Nanobody variants against an HPr domain-containing protein

The target was an HPr domain-containing protein from Candidatus Omnitrophota, or possibly one domain of it.

Target sequence: MSKKVIVEVVIKNPQGLHARPAAMFVQIASKYNSNIALQKGEERVNGKSIMGILTLGIEQNAKVVLEADGDDAAEVVTELTQLLTKESME

Starting nanobody, numbered sequentially along the chain: EVQLVESGGGLVQPGGSLRLSCAASGFPIDLYGISWVRQAPGKGLEWIGRISIDGTTDYNPSLKSLVTISRDNSKNTLYLQMNSLRAEDTATYYCARIRAYIVELKRYGYDYWGQGTTVTVSS

Predicted complex (target, then binder):
Amino acid sequence: MSKKVIVEVVIKNPQGLHARPAAMFVQIASKYNSNIALQKGEERVNGKSIMGILTLGIEQNAKVVLEADGDDAAEVVTELTQLLTKESME
Amino acid sequence: EVQLVESGGGLVQPGGSLRLSCAASGFPIDLYGISWVRQAPGKGLEWIGRISIDGTTDYNPSLKSLVTISRDNSKNTLYLQMNSLRAEDTATYYCARIRAYIVELKRYGYDYWGQGTTVTVSS
């Protein structure tokens, strides 16, 4: 029985989810076995795909839905939420 | 120091109305989804409804016609309006900050709870 977890997140990262934050997101997501999706409005992409994430065009203060489905879903959403809500990359 | 404080409970007659407040501190109330949940004496928790970060509301179908959730971001406060109250609505009412929705369990996980405010519906 896989576990599906859905989290609503406001992006606080000053650079949104462009270039470096997008790469960090994919790096974190790829450490976990869960299937990961990121949704903005009606657009939904694979959270392990750098091109998918860049296509969403996510800016600071965007409201997104993070989904994870798998045995490690709780762990991956915790780490990804920390990245997305961090107000400083360094 | 995230904190949620409910208020506005009390004694009300059947058929009456009551508005509960949930004052948030330590976080902007529109950055998280928030649920109202109640617990009647000797019973388990019953989910009443929630408001999402975009302001969309979702309600327990059995209570939908009796309750309305609203939010005032300038006061960092969430409200629960209850109408046509019945004796079975006697309960302690909590607001709780949503951490996640767990699909297989069809319920929310919460990271912070208020202390509750008690509503008694009695003649």

All structures and binding outcomes here are computational predictions, not measurements, and only experiments could confirm them.

1. Nanobody Arg99 was changed to Leu and Glu104 to Asp, both in CDR3. Arg99 had hydrogen-bonded to target Thr78, while Glu104 had rested against target Lys3 and hydrogen-bonded to the backbone of target Lys4. The calculation disfavored the pair relative to the starting design, which served as the reference. No reliable binding mode emerged, and the effects of the two edits could not be separated.

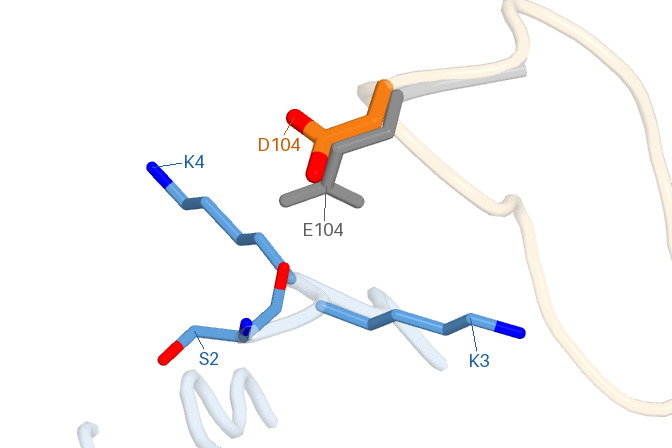
Glu104 to Asp near target Ser2, Lys3 and Lys4, with the old side chain gray, the new one orange and target residues blue. The close-ups each come from a single predicted structure, whose polar contacts are dashed; the text follows the consensus of the predictions, so the two can differ.

2. This step combined Ser52 to Arg in CDR2 with Arg99 to Ser. Ser52 had grazed target Glu8, and Arg99 had bonded to Thr78 on a target helix. By the model, the variant was less likely to bind than the reference. Its placement was uncertain, and either edit could have been responsible.

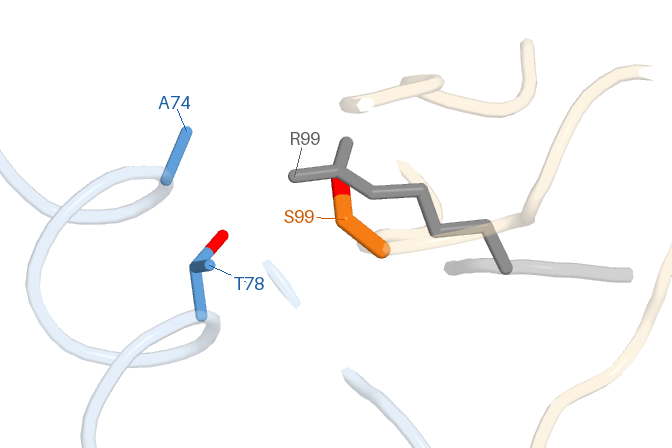
Arg99 to Ser, with target Ala74 and Thr78.

3. Arg99, the hydrogen-bond partner of target Thr78, was changed to Gly on its own. The modelled interface deteriorated, leaving no dependable contacts to inspect. Glycine has no side chain and loosens the backbone, so the loop may have lost both its reach to the helix and some of its shape.

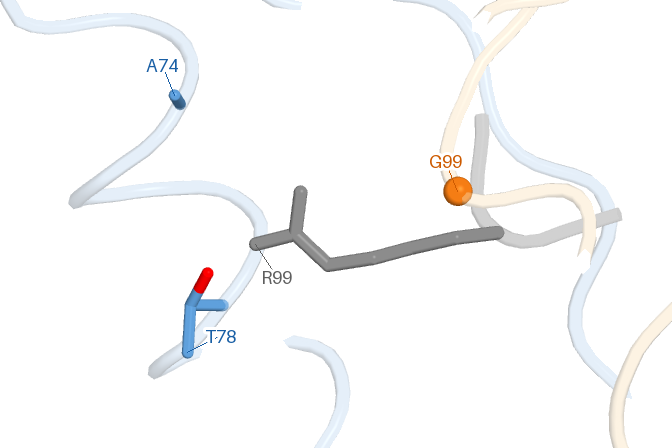
Arg99 to Gly beside target Ala74 and Thr78.

4. Glu104 to Asp was tested alone, altering the residue that met target Lys3 and the Lys4 backbone. The edit was disfavored by the calculation, and the complex was poorly defined. Because aspartate keeps the charge but is one methylene shorter, reach to the target backbone probably mattered.

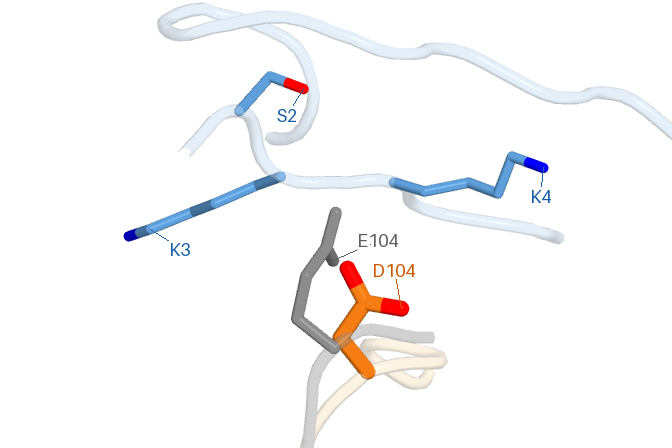
Glu104 to Asp, with target Ser2, Lys3 and Lys4.

5. Ile53 to Ser in CDR2 was paired with Tyr101 to Trp in CDR3. Ile53 had lain against target Glu8 and Lys63 and made backbone hydrogen bonds to both; Tyr101 had contacted target Ile6 and bonded to it backbone to backbone. The model rated binding less likely and settled on no clear arrangement. Lost nonpolar surface at 53, added bulk at 101, or both could have contributed.

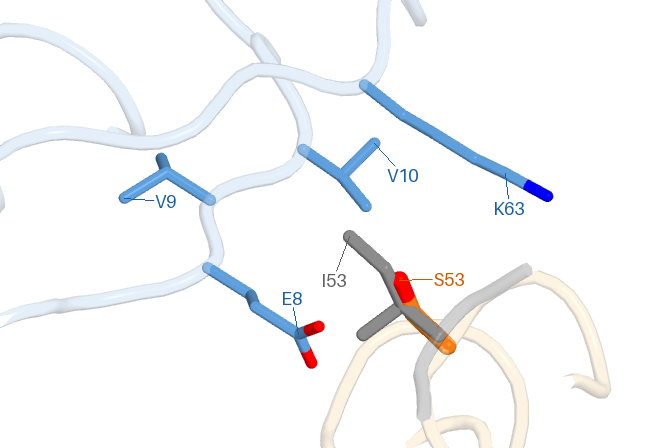
Ile53 to Ser, overlaid on the reference pose, with target Glu8, Val9, Val10 and Lys63.

6. Ile53, seated against target Glu8 and Lys63, was changed to Leu. The calculation disfavored this variant and could not position it reliably. The two residues are equal in size and similarly nonpolar, which suggested that the site was sensitive to where the side chain branched.

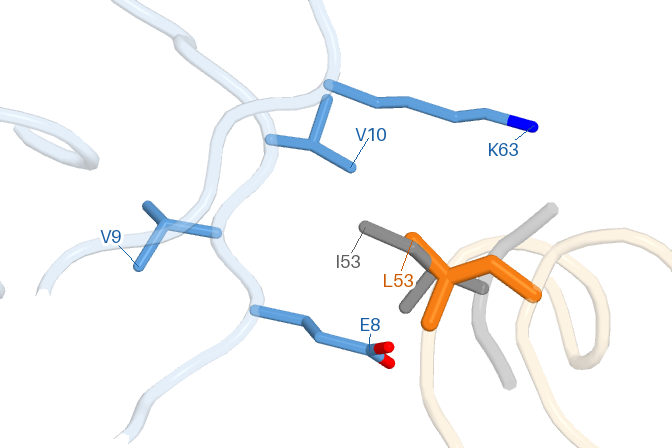
Ile53 to Leu among target Glu8, Val9, Val10 and Lys63.

7. Ile98 to Val altered a CDR3 residue that had no consistent contact with the target. The modelled interface deteriorated, and the binding geometry became uncertain. Contacts did not explain this result, although Ile98 may have supported the loop from within.

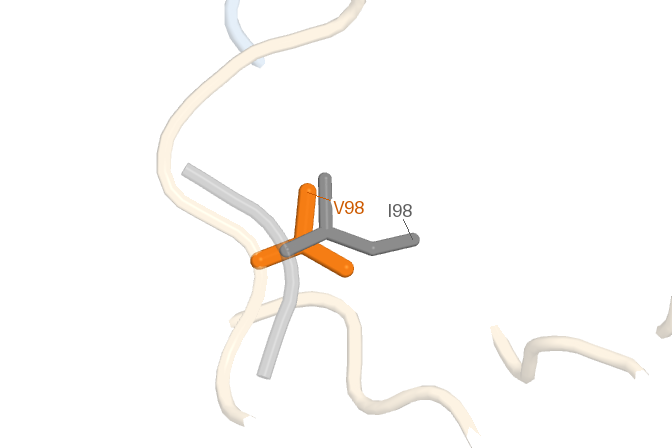
Ile98 to Val, with no target residue near enough to draw.

8. Ser52, in marginal contact with target Glu8, was changed to Thr. Binding became less likely by the model, which gave no trustworthy placement. The added methyl group may have crowded a tight position directly beside nanobody Ile53.

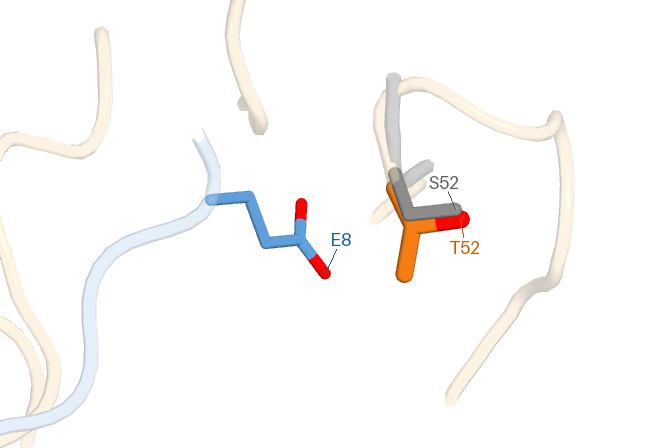
Ser52 to Thr next to target Glu8.

9. In CDR1, Gly33 to Lys replaced a residue that had only brushed target Glu8. The edit was disfavored by the calculation, and no convincing complex resulted. Lysine could in principle pair with Glu8, but nanobody Arg50 already did so in the reference, and there may have been little room for a long side chain.

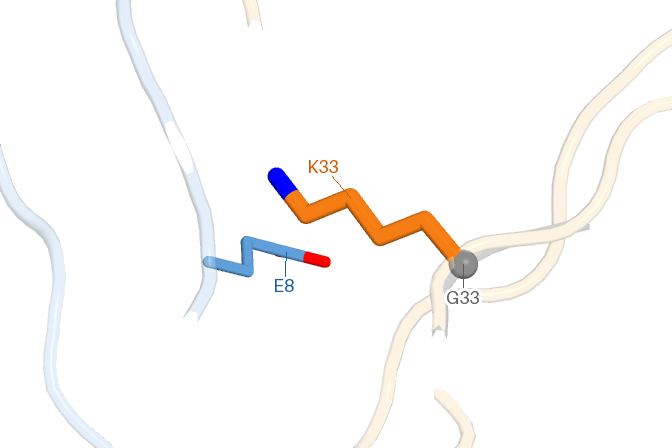
Gly33 to Lys, overlaid on the reference pose, with target Glu8.

10. Ser52 to Arg was tested alone, at the edge of target Glu8. The modelled interface deteriorated, with no credible new contacts. Together with step 8, this suggested that position 52 needed a small residue more than a charge complementary to Glu8.

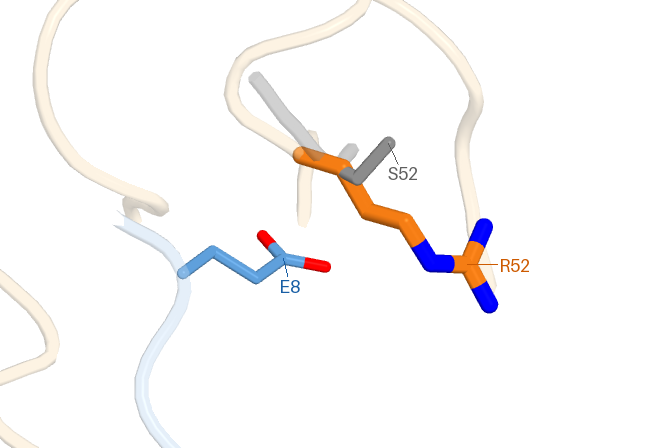
Ser52 to Arg beside target Glu8.

11. Glu104, which had engaged target Lys3 and the Lys4 backbone, was changed to Tyr. The variant was less likely to bind, by the model, and its orientation was unresolved. With both a shorter acid and a neutral aromatic disfavored, glutamate's combination of length and charge appeared to suit this lysine-bearing end of the target strand.

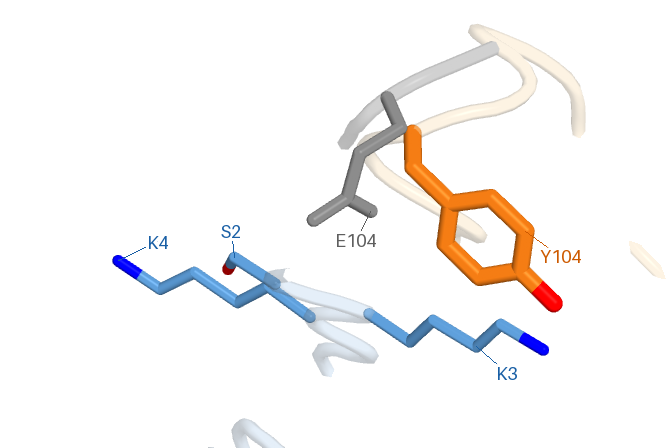
Glu104 to Tyr near target Ser2, Lys3 and Lys4.

12. Ile53 to Val and Arg99 to Lys were made together. Ile53 had contacted target Glu8 and Lys63, and Arg99 had bonded to target Thr78. The calculation disfavored the pair, so the starting design remained the reference. No secure binding mode was found. Both edits preserved chemical class while reducing size, but neither was isolated.

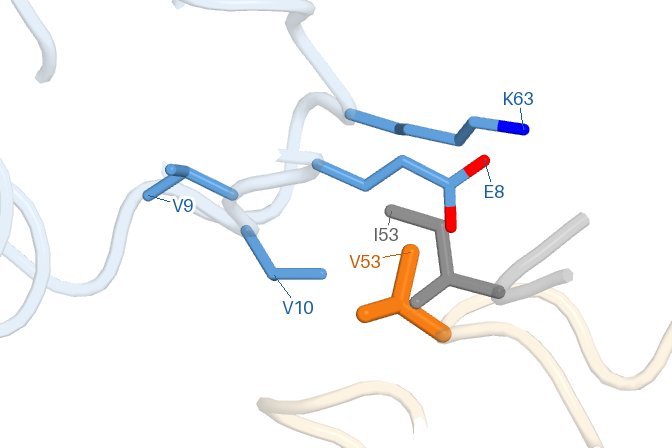
Ile53 to Val, with target Glu8, Val9, Val10 and Lys63.

13. Leu31 in CDR1, which had leaned on target Val10, was changed to Glu. The modelled interface improved, and this variant became the reference. Glu31 kept the Val10 contact and also lay against target Lys12, forming a salt bridge with it; elsewhere, nanobody Ile102 gained contact with target Val5. Glutamate's methylenes probably preserved some nonpolar packing while its carboxylate reached a charge that leucine could not use.

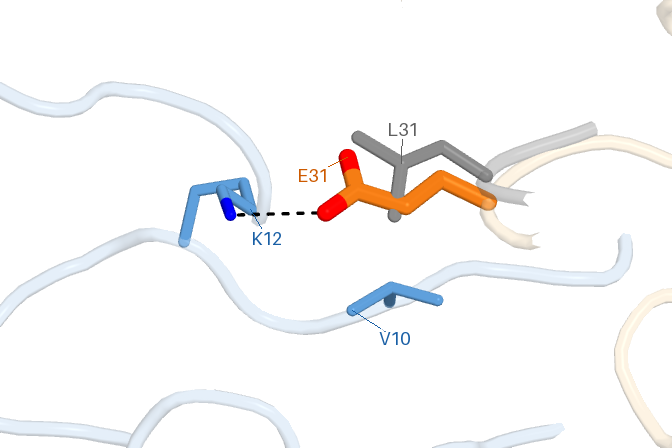
Leu31 to Glu beside target Val10 and Lys12.

14. Asp54 to Phe replaced a CDR2 residue that had made only glancing contact with target Lys63. The calculation favored the edit by a large margin, and it joined Glu31 in the reference. Phe54 settled against target Glu8, Lys63 and Val65. Nanobody Ile53 gained contact with target Val10, while the Ile102 contact with target Val5 was lost. The ring probably covered a nonpolar patch formed by Val65 and the hydrocarbon stems of the two charged residues. Removing a negative charge near Glu8 may also have helped.

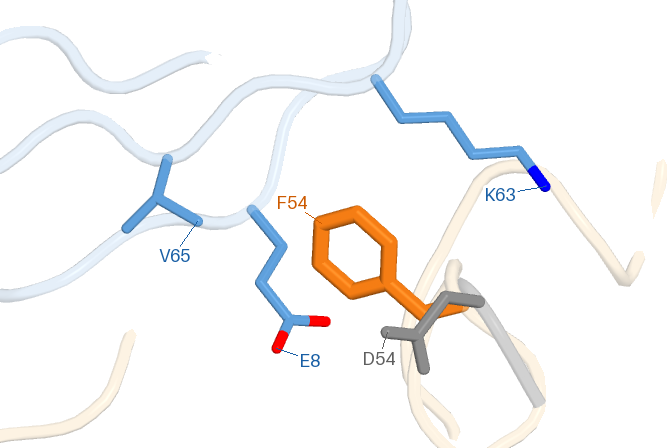
Asp54 to Phe, with target Glu8, Lys63 and Val65.

15. Phe54 to Tyr was combined with Arg99 to Leu. Phe54 had covered target Glu8, Lys63 and Val65, and Arg99 had hydrogen-bonded to target Thr78. By the model, the variant was less likely to bind than the reference. Tyr54 retained Lys63 and Val65 but lost Glu8, while Leu99 lost Thr78 and only skimmed target Val7. Either loss could have accounted for the decline.

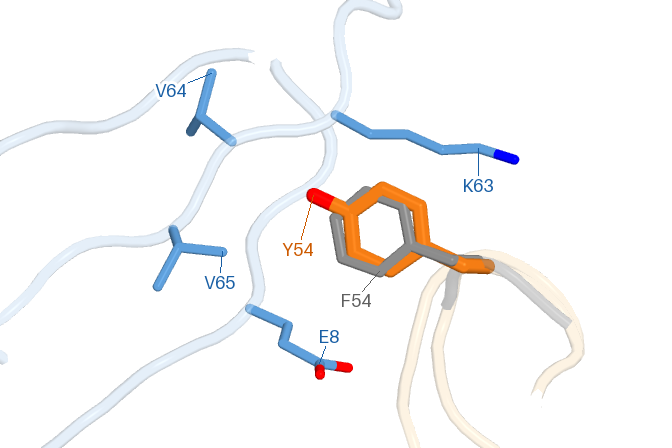
Phe54 to Tyr among target Glu8, Lys63, Val64 and Val65.

16. Arg99, still bonded to target Thr78 in the reference, was changed to Phe. The modelled interface was about as favorable as before, and arginine was retained. Phe99 rested against Thr78 without the hydrogen bond. That bond therefore seemed replaceable, at least in this background, if the side chain was large enough to stay in touch with the helix.

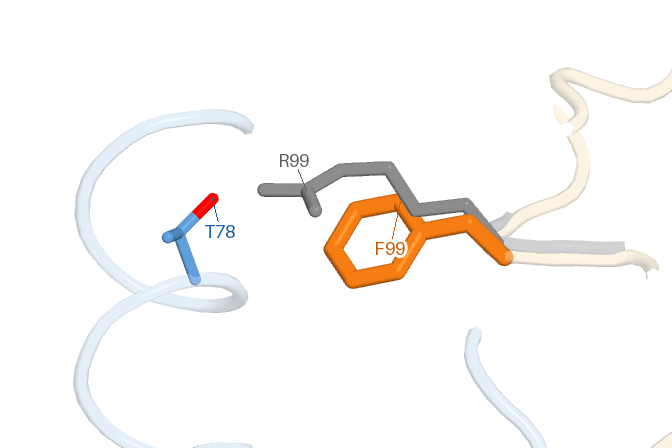
Arg99 to Phe next to target Thr78.

17. Leu105 to Glu and Gly109 to Val altered two CDR3 residues, neither in persistent contact with the target. The pair was favored by the calculation, and both edits entered the reference. The new residues made no lasting target contact either, so contacts did not explain the gain. An effect on loop conformation was possible, but neither edit could be credited separately.

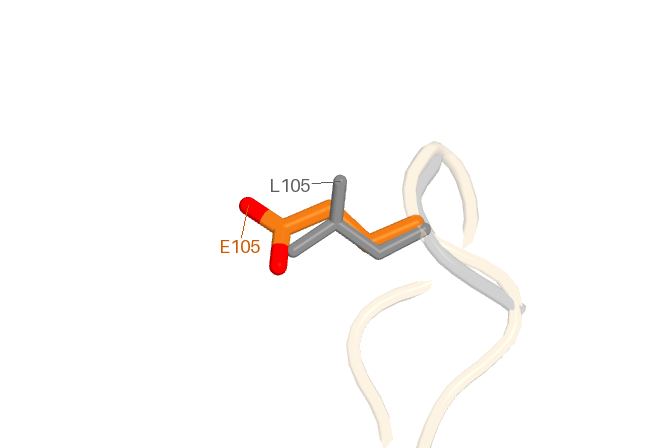
Leu105 to Glu, with no target residue within drawing range.

18. Tyr101, which had lain against target Ile6 and shared a backbone hydrogen bond with it, was changed to Met. The modelled interface deteriorated, and tyrosine was kept. Met101 preserved both interactions, so no lost contact accounted for the result. A rigid ring may have supported this stretch of CDR3 better than a flexible chain.

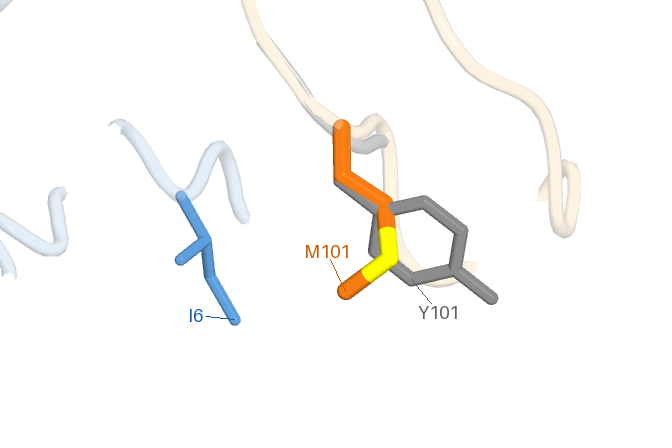
Tyr101 to Met beside target Ile6.

19. Asp30 in CDR1, at the fringe of target Val10, was changed to Phe. Predicted binding was essentially unchanged, and the reference stood. Phe30 likewise only grazed Val10, suggesting that the position was too peripheral for a ring to bury useful surface.

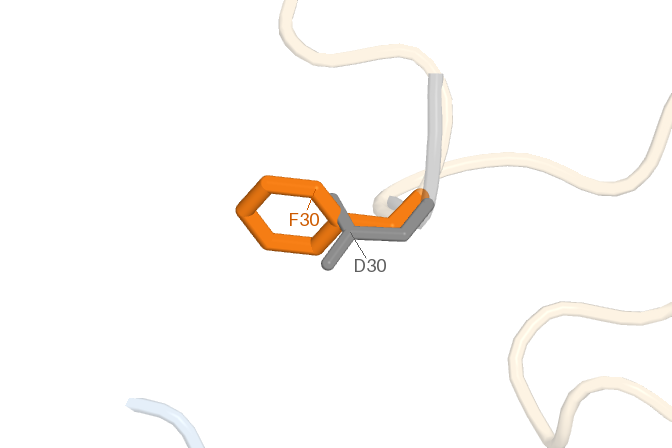
Asp30 to Phe, with no target residue close enough to show.

The best design overall was that of step 17, carrying Leu31 to Glu, Asp54 to Phe, Leu105 to Glu and Gly109 to Val. By the model it was far more likely to bind than the starting design, and its interface was predicted with confidence.

Final sequence: EVQLVESGGGLVQPGGSLRLSCAASGFPIDEYGISWVRQAPGKGLEWIGRISIFGTTDYNPSLKSLVTISRDNSKNTLYLQMNSLRAEDTATYYCARIRAYIVEEKRYVYDYWGQGTTVTVSS

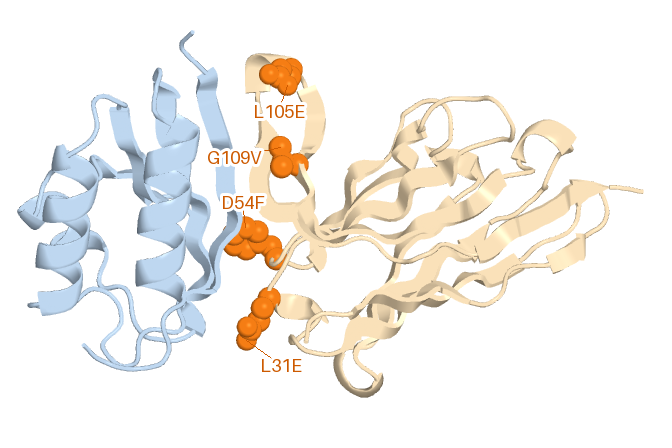
The whole final complex, with the target pale blue, the nanobody pale orange and side chains that differ from the start as orange spheres.

The predictions favored a binder that followed the target strand from Lys3 to Val10. In CDR3, Tyr101 and Val103 paired backbone to backbone with target Ile6 and Lys4, and tyrosine was preferred to methionine at 101. Glutamate was the preferred residue at 104, despite lying near the like charge of target Asp69 in the final model. Position 99 appeared to need a side chain large enough to reach target Thr78, such as Arg or Phe. In the other loops, the favored arrangement had salt bridges from Glu31 to target Lys12 and from Arg50 to target Glu8, with Ile53 and Phe54 covering the target surface around Glu8, Val10, Lys63 and Val65. Nanobody Glu105 and Val109 were favored as a pair, without steady target contact.

The calculations argued against enlarging nanobody Gly33 or Ser52, even to offer target Glu8 a positive partner, and against removing the side chain at 99. They also cautioned against assuming that conservative edits were harmless: in the starting background, Ile53 to Leu, Ile98 to Val and Glu104 to Asp each made predicted binding less likely.